# Substitutions in a helical minibinder to a peptidyl-prolyl cis-trans isomerase

Target, a eukaryotic peptidyl-prolyl cis-trans isomerase: MGSLVLELYWKHAPKTCKNFAELARRGYYNGTKFHRIIKDFMIQGGDPTGTGRGGASIYGKQFEDELHPELKFTGAGILAMANAGPDTNGSQFFITLAPTQWLDGKHTIFGRVCQGMQQRTRSLSGVFPRRSPVRHSDSTHNLT

Starting binder, 65 residues: SLKEIKKEVEKAIQKTDELMGKILKFFRKNGLDEKLLGKFFDALEAIIAKLYKIADVLDEEIKKQ

Predicted structure:
Amino acid sequence: MGSLVLELYWKHAPKTCKNFAELARRGYYNGTKFHRIIKDFMIQGGDPTGTGRGGASIYGKQFEDELHPELKFTGAGILAMANAGPDTNGSQFFITLAPTQWLDGKHTIFGRVCQGMQQRTRSLSGVFPRRSPVRHSDSTHNLT
Amino acid sequence: SLKEIKKEVEKAIQKTDELMGKILKFFRKNGLDEKLLGKFFDALEAIIAKLYKIADVLDEEIKKQ
């Protein structure tokens, strides 16, 4: 299994994208794993402690959601922030493996998988933020 | 020991994730209502959040040892 290439939606979620890219640049995600994997639903990672309870943003412990009605959980390969309720984003994120529409409006969608995810563009709205060269971590090598 | 109890809490979290996967698989195979599926996932995520809080309390108590 190869690396994932992510496209970040800088226009829709500039604060969230900055957090993710900066944490990746700082090596904050280095050595992290997808600690939570639910088949046919999503994979979740971005916790340096690996416990599911850790992680902080570059802005402090938590920061606000960046929700947009045109961004919905319509397919696999959607990149979104994990949280513990409204406005509790830290460092943890998840990538969908299938449509998860019951999550609509509950999680900031801030990107998509460009490589290896053939459903990535067929269900998204027509807004395409600039592509980011961000790819992070050996966590993509620990799937399954 | 408190460390053993913490390991049991971590197992409970993992089992809850497994249950989420089973419920999702069942609903998709049977074409069941995604609104109902969302209610189950909301409840299961709330359970995981409470288990995480218990794990945090255990970590604090273990540090005192």

Two binder helices lay across a site comprising a hydrophobic patch (target Ile38, Phe41 and Trp102), basic side chains (target Arg36, Arg53 and Lys106) and neighboring loops. Binder positions 6 to 28 belonged to the first helix, and 34 to 59 to the second. All structures and outcomes were computed, and none was measured.

(1) In K6Q/Y52D, binder Lys6 had sat near the like charge of target Arg53, and Tyr52 had packed against target Gly52 and Arg53. The pair had a neutral influence on predicted binding and was not kept. Gln6 made no stable contact, while Asp52 retained only the arginine. Reduced repulsion may have offset the lost packing.

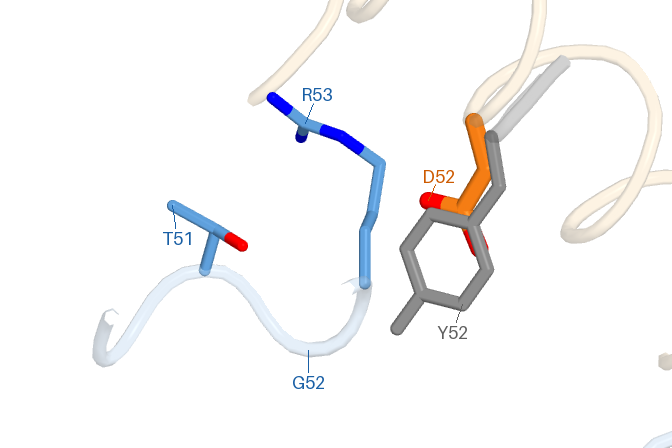
Y52D beside target Thr51, Gly52 and Arg53, with the old side chain gray, the new one orange and target residues blue. Only one of the repeated predictions is pictured each time, with dashes for its possible hydrogen bonds; the description keeps to bonds found in a majority of the models.

(2) E34K/F41Y replaced binder Glu34, which grazed target Gln101 and Trp102, and binder Phe41, which rested on target Phe41 and Trp102. Predicted binding was about the same as for the running best, which stood. Lys34 packed on target Gln101 and paired with target Asp104, and Tyr41 additionally reached target Leu103, without evident benefit.

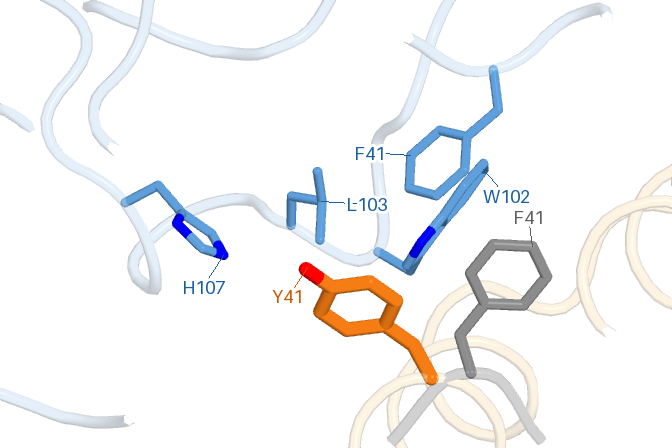
F41Y with target Phe41, Trp102, Leu103 and His107.

(3) D42S/A55P altered binder Asp42, salt-bridged to target Lys106, and Ala55, which lay against target Arg53. Predicted affinity decreased sharply, and the variant was discarded. Ser42 scarcely reached the lysine. Pro55 still met the arginine, but proline lacks a backbone NH and may have strained the helix, so either substitution could have been responsible.

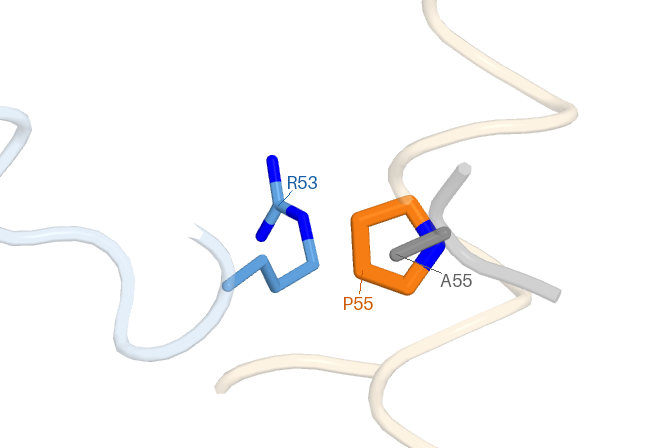
A55P beside target Arg53.

(4) L24V/D56N changed binder Leu24, on target Phe41 and Trp102, and Asp56, salt-bridged to target Arg53. The variant showed unchanged predicted binding and was not adopted. Val24 kept only the tryptophan, but binder Met20 reached target Phe41, and Asn56 hydrogen-bonded to the arginine. These contacts may have compensated.

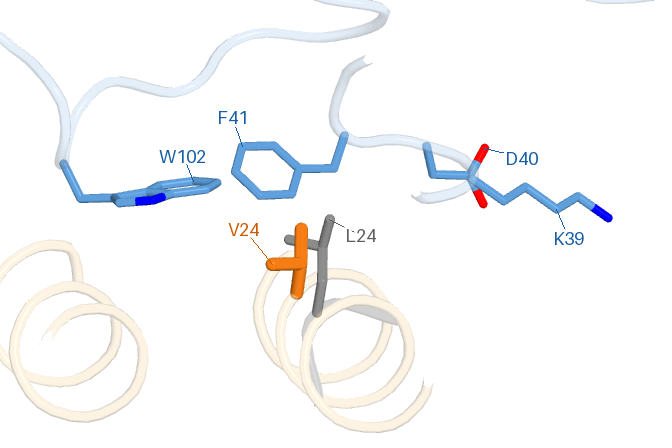
L24V with target Lys39, Asp40, Phe41 and Trp102.

(5) E10Q/E34I replaced two marginal binder residues, Glu10 near target Arg53 and Glu34 near target Gln101 and Trp102. The computed effect was reduced target engagement, and the running best stood. Gln10 had no lasting contact, and Ile34 settled on the tryptophan. Binder Met20 shifted from target Ile38 to target Phe41, while binder Leu37 and Phe41 each lost an aromatic partner, suggesting disturbed central packing.

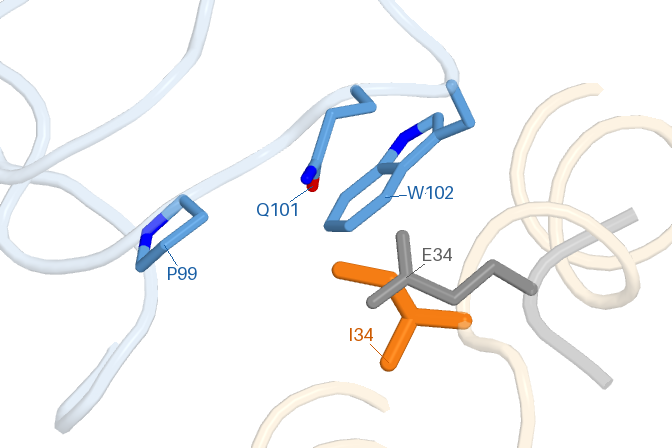
E34I with target Pro99, Gln101 and Trp102.

(6) M20W/D56Y replaced binder Met20, which covered target Ile38, and Asp56, a charge partner of target Arg53. The pair disfavored binding in the prediction and was dropped. Trp20 spanned target Ile38, Phe41 and Trp102, but Tyr56 hardly met the arginine. Losing both charge pairing and hydrogen bonding there may have outweighed the added packing.

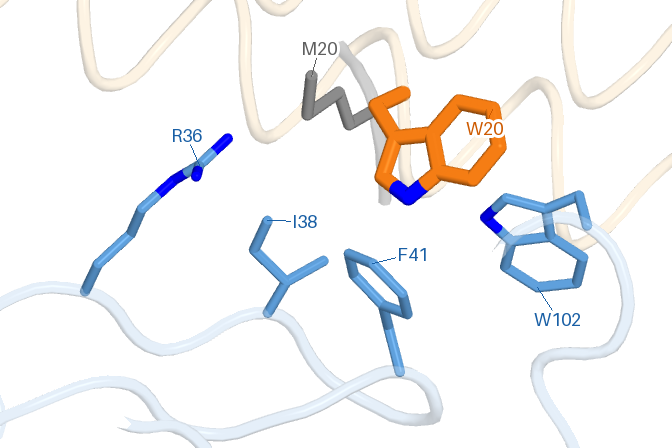
M20W with target Arg36, Ile38, Phe41 and Trp102.

(7) F41Y/Y52H exchanged binder Phe41, on target Phe41 and Trp102, and Tyr52, on target Gly52 and Arg53. With both in place, predicted binding was stronger, and this became the running best. Tyr41 added target Leu103, and His52 retained the arginine. Since F41Y had made the same contacts in a neutral variant, packing alone did not explain the gain.

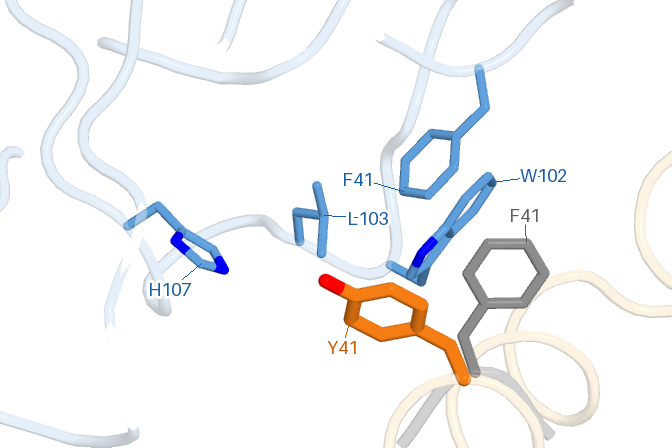
F41Y among target Phe41, Trp102, Leu103 and His107.

(8) E34Q/E45H removed binder Glu34, now against target Trp102, and Glu45, salt-bridged to target Arg36. Predicted affinity increased, and both substitutions were carried forward. Gln34 only brushed the target, whereas His45 hydrogen-bonded to the backbone and side chain of target Asn83. Hydrogen bonds also appeared from binder Tyr41 to target His107 and from the binder Gly38 backbone to target Lys106. This network probably outweighed the lost salt bridge.

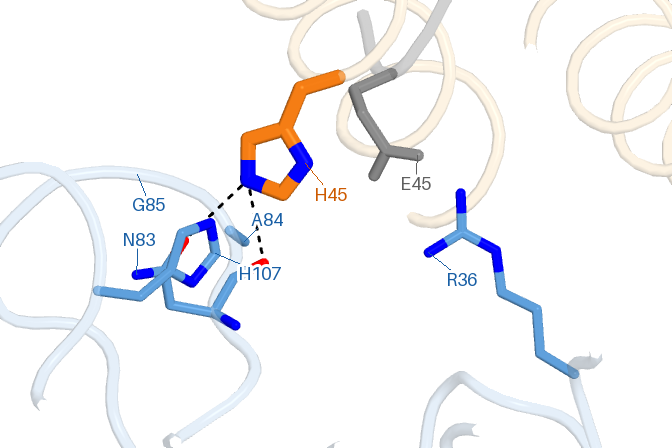
E45H with target Arg36, Asn83, Ala84, Gly85 and His107.

(9) L37W/Y41F changed binder Leu37, on target Trp102, and Tyr41, which lay in the hydrophobic patch and bonded to target His107. The variant showed much poorer predicted binding and was rejected. Both new rings packed on the same partners, but the His107 bond disappeared with the hydroxyl, and the binder Gly38 backbone bond also went. The bulk of Trp37 may have compounded these losses.

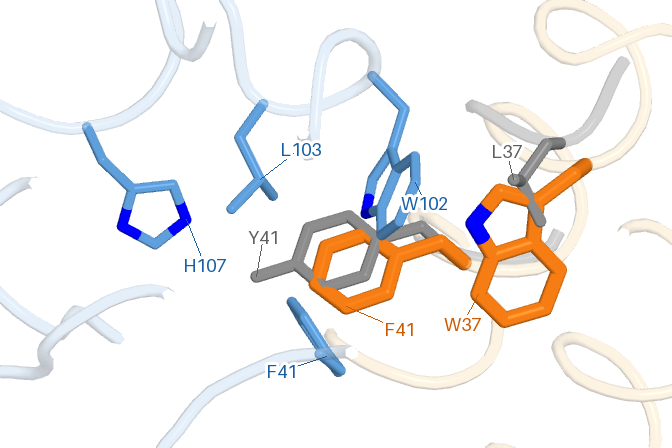
Y41F and L37W with target Phe41, Trp102, Leu103 and His107.

(10) L24V/L37M replaced binder Leu24, on target Phe41 and Trp102, and Leu37, on that same tryptophan. Computed target engagement improved, giving a new running best. Val24 and Met37 kept the same partners, so the contacts offered no explanation. A flexible methionine might have fitted the indole better, but it was never tested alone.

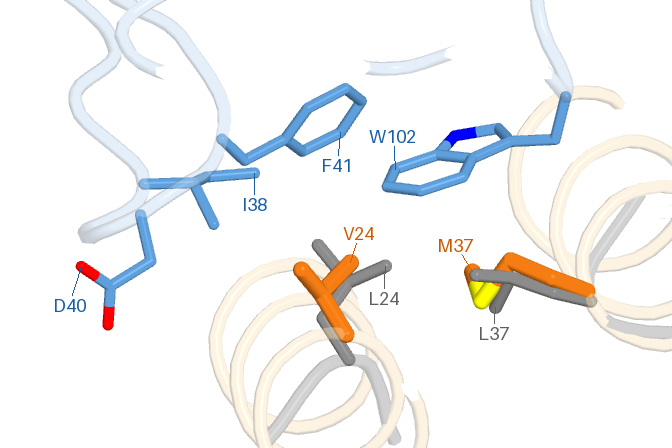
L24V and L37M with target Ile38, Asp40, Phe41 and Trp102.

(11) M20Q/R28Q altered binder Met20, on target Ile38 and Phe41, and Arg28, which hydrogen-bonded to the backbone of target Asp40 and Pro99 and leaned on target Trp102. The pair strongly disfavored predicted binding and was discarded. Gln20 kept target Phe41 and bonded to target Arg36 but left Ile38, as did binder Asp17. The shorter Gln28 made only glancing contact. Lost backbone anchoring and a polar group in the hydrophobic patch were both plausible causes.

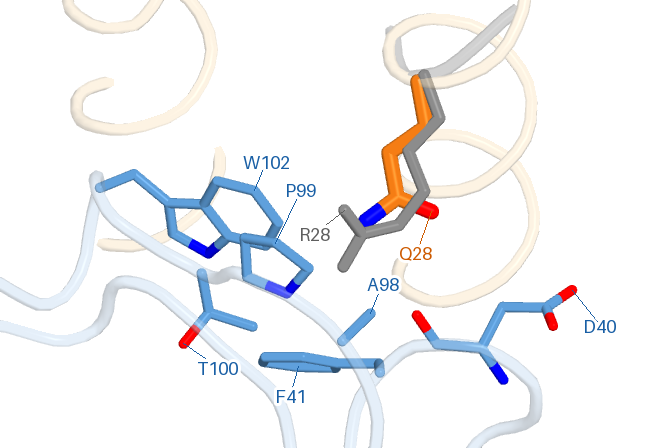
R28Q with target Asp40, Phe41, Ala98, Pro99, Thr100 and Trp102.

(12) E10L/M20W replaced binder Glu10, at the fringe of target Arg53, and Met20, on target Ile38 and Phe41. Predicted binding was about the same as for the running best, which was retained. Leu10 remained peripheral, and Trp20 added target Trp102, while binder Val24 traded target Phe41 for Asp40. Position 20 apparently tolerated a large ring, pointing to D56Y as the likelier liability in variant 6.

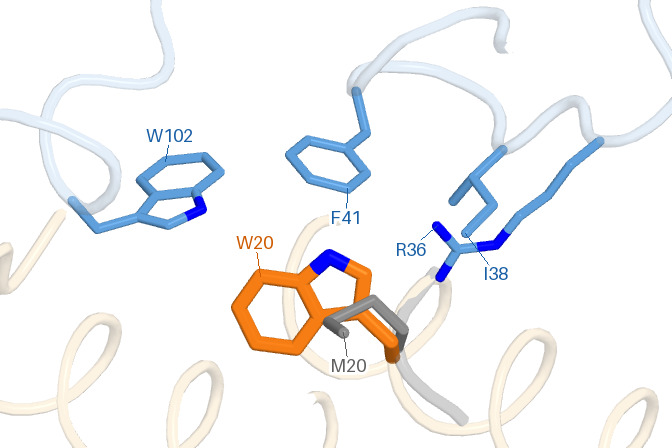
M20W against target Arg36, Ile38, Phe41 and Trp102.

(13) Y41F/A55Q changed binder Tyr41, which contacted target Phe41, Trp102, Leu103 and Lys106 and bonded to His107, and binder Ala55, on target Arg53. Predicted affinity decreased, and neither substitution was kept. Gln55 gained a hydrogen bond to the arginine, but the bonds to target His107 and from the binder Gly38 backbone again vanished, implicating the missing hydroxyl.

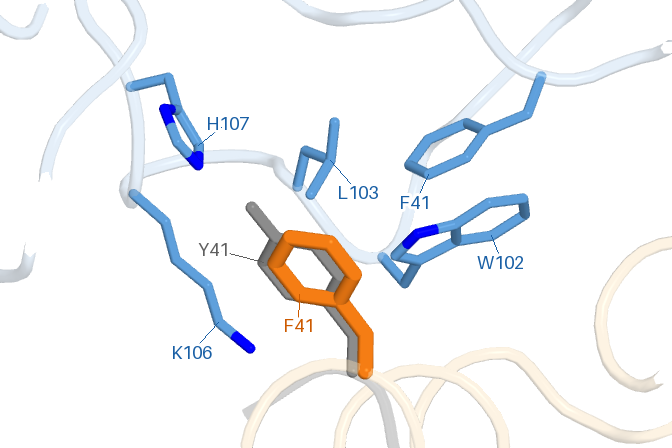
Y41F with target Phe41, Trp102, Leu103, Lys106 and His107.

(14) D17N/Q34N altered binder Asp17, which paired with target Arg36 and touched target Ile38, and Gln34, on target Gln101. The variant showed unchanged predicted binding and was set aside. Asn17 left Ile38 but hydrogen-bonded to the arginine, and Asn34 made only faint contact. A neutral hydrogen-bond partner seemed sufficient at position 17.

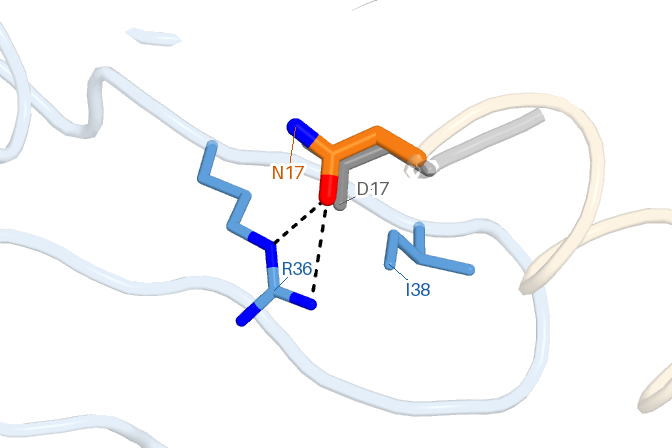
D17N beside target Arg36 and Ile38.

(15) E10Q/Y41V replaced binder Glu10, barely in reach of target Arg53, and Tyr41, seated in the hydrophobic patch and bonded to target His107. Computed target engagement was greatly reduced, and the running best stood. Gln10 had no steady partner, and Val41 reached only target Trp102. Binder Met20 lost target Ile38, and the binder Gly38 backbone bond broke. Removing both ring and hydroxyl probably undermined the center of the interface.

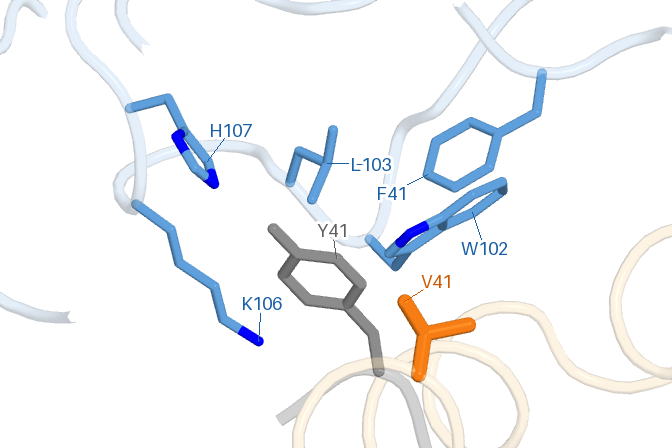
Y41V with target Phe41, Trp102, Leu103, Lys106 and His107.

(16) Y41F/H52G changed binder Tyr41, the partner of target His107, and His52, which rested on target Arg53. The pair disfavored predicted binding and was dropped. Gly52 nearly lost the arginine, although binder Glu10 gained a salt bridge to it. The hydrogen bonds of binder positions 38 and 41 were absent once more, again suggesting that the hydroxyl mattered; glycine may also have loosened the helix.

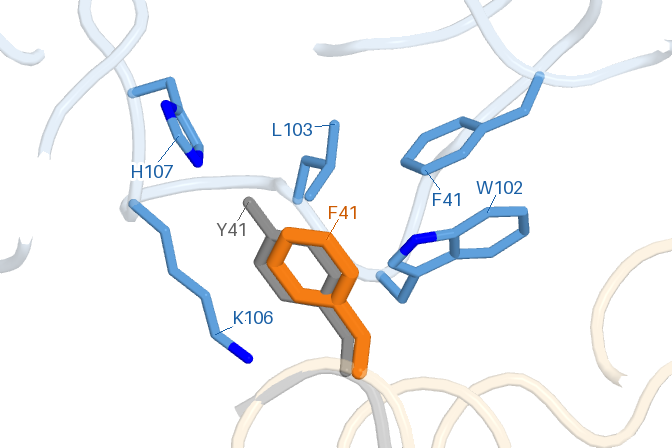
Y41F among target Phe41, Trp102, Leu103, Lys106 and His107.

(17) D17Y/Q34R replaced binder Asp17, on target Arg36 and Ile38, and Gln34, on target Gln101. Predicted binding was weaker than for the running best, which was retained. Salt bridges formed from Arg34 to target Asp104 and from binder Glu10 to target Arg53. However, Tyr17 merely packed on Arg36, binder Met20 left Ile38, and binder His45 lost its side-chain bond to target Asn83. These losses probably dominated.

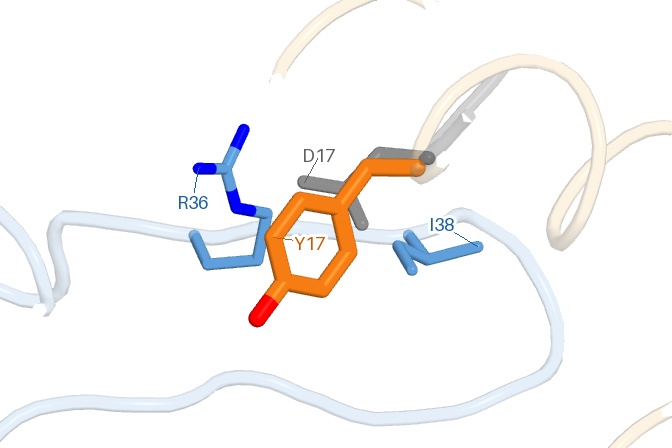
D17Y beside target Arg36 and Ile38.

The best design overall was variant 10, carrying L24V/E34Q/L37M/F41Y/E45H/Y52H. Its interface was modelled with confidence, and its predicted binding was far better than that of the starting binder.

Final binder: SLKEIKKEVEKAIQKTDELMGKIVKFFRKNGLDQKLMGKFYDALHAIIAKLHKIADVLDEEIKKQ

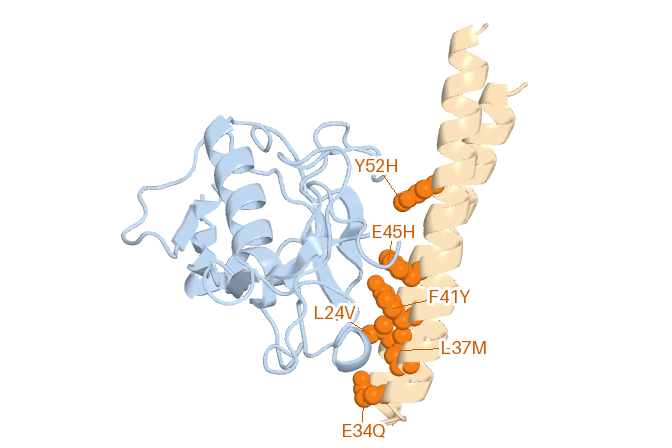
The final complex, with the target pale blue, the binder pale orange and side chains that differ from the start as orange spheres.

Although paired substitutions left individual contributions uncertain, the predictions favored a hydrophobic center ringed by polar contacts. At binder position 41 they favored tyrosine, with its ring on target Phe41, Trp102 and Leu103 and its hydroxyl at target His107. Around it they favored nonpolar side chains at binder positions 20, 24 and 37, covering target Ile38, Phe41 and Trp102. The preferred polar contacts joined binder Arg28 to the backbone of target Asp40 and Pro99, binder His45 to target Asn83, and binder Asp42 and the Gly38 backbone to target Lys106. Aspartate or asparagine at binder positions 17 and 56 suited target Arg36 and Arg53, respectively, with binder His52 and Asp59 also meeting the latter.

The predictions argued against removing the hydroxyl or ring of binder Tyr41, shortening Arg28, making position 20 polar, placing tyrosine at 17 or 56, or introducing proline or glycine into the second helix. Variants that added a salt bridge from binder position 34 brought no predicted gain.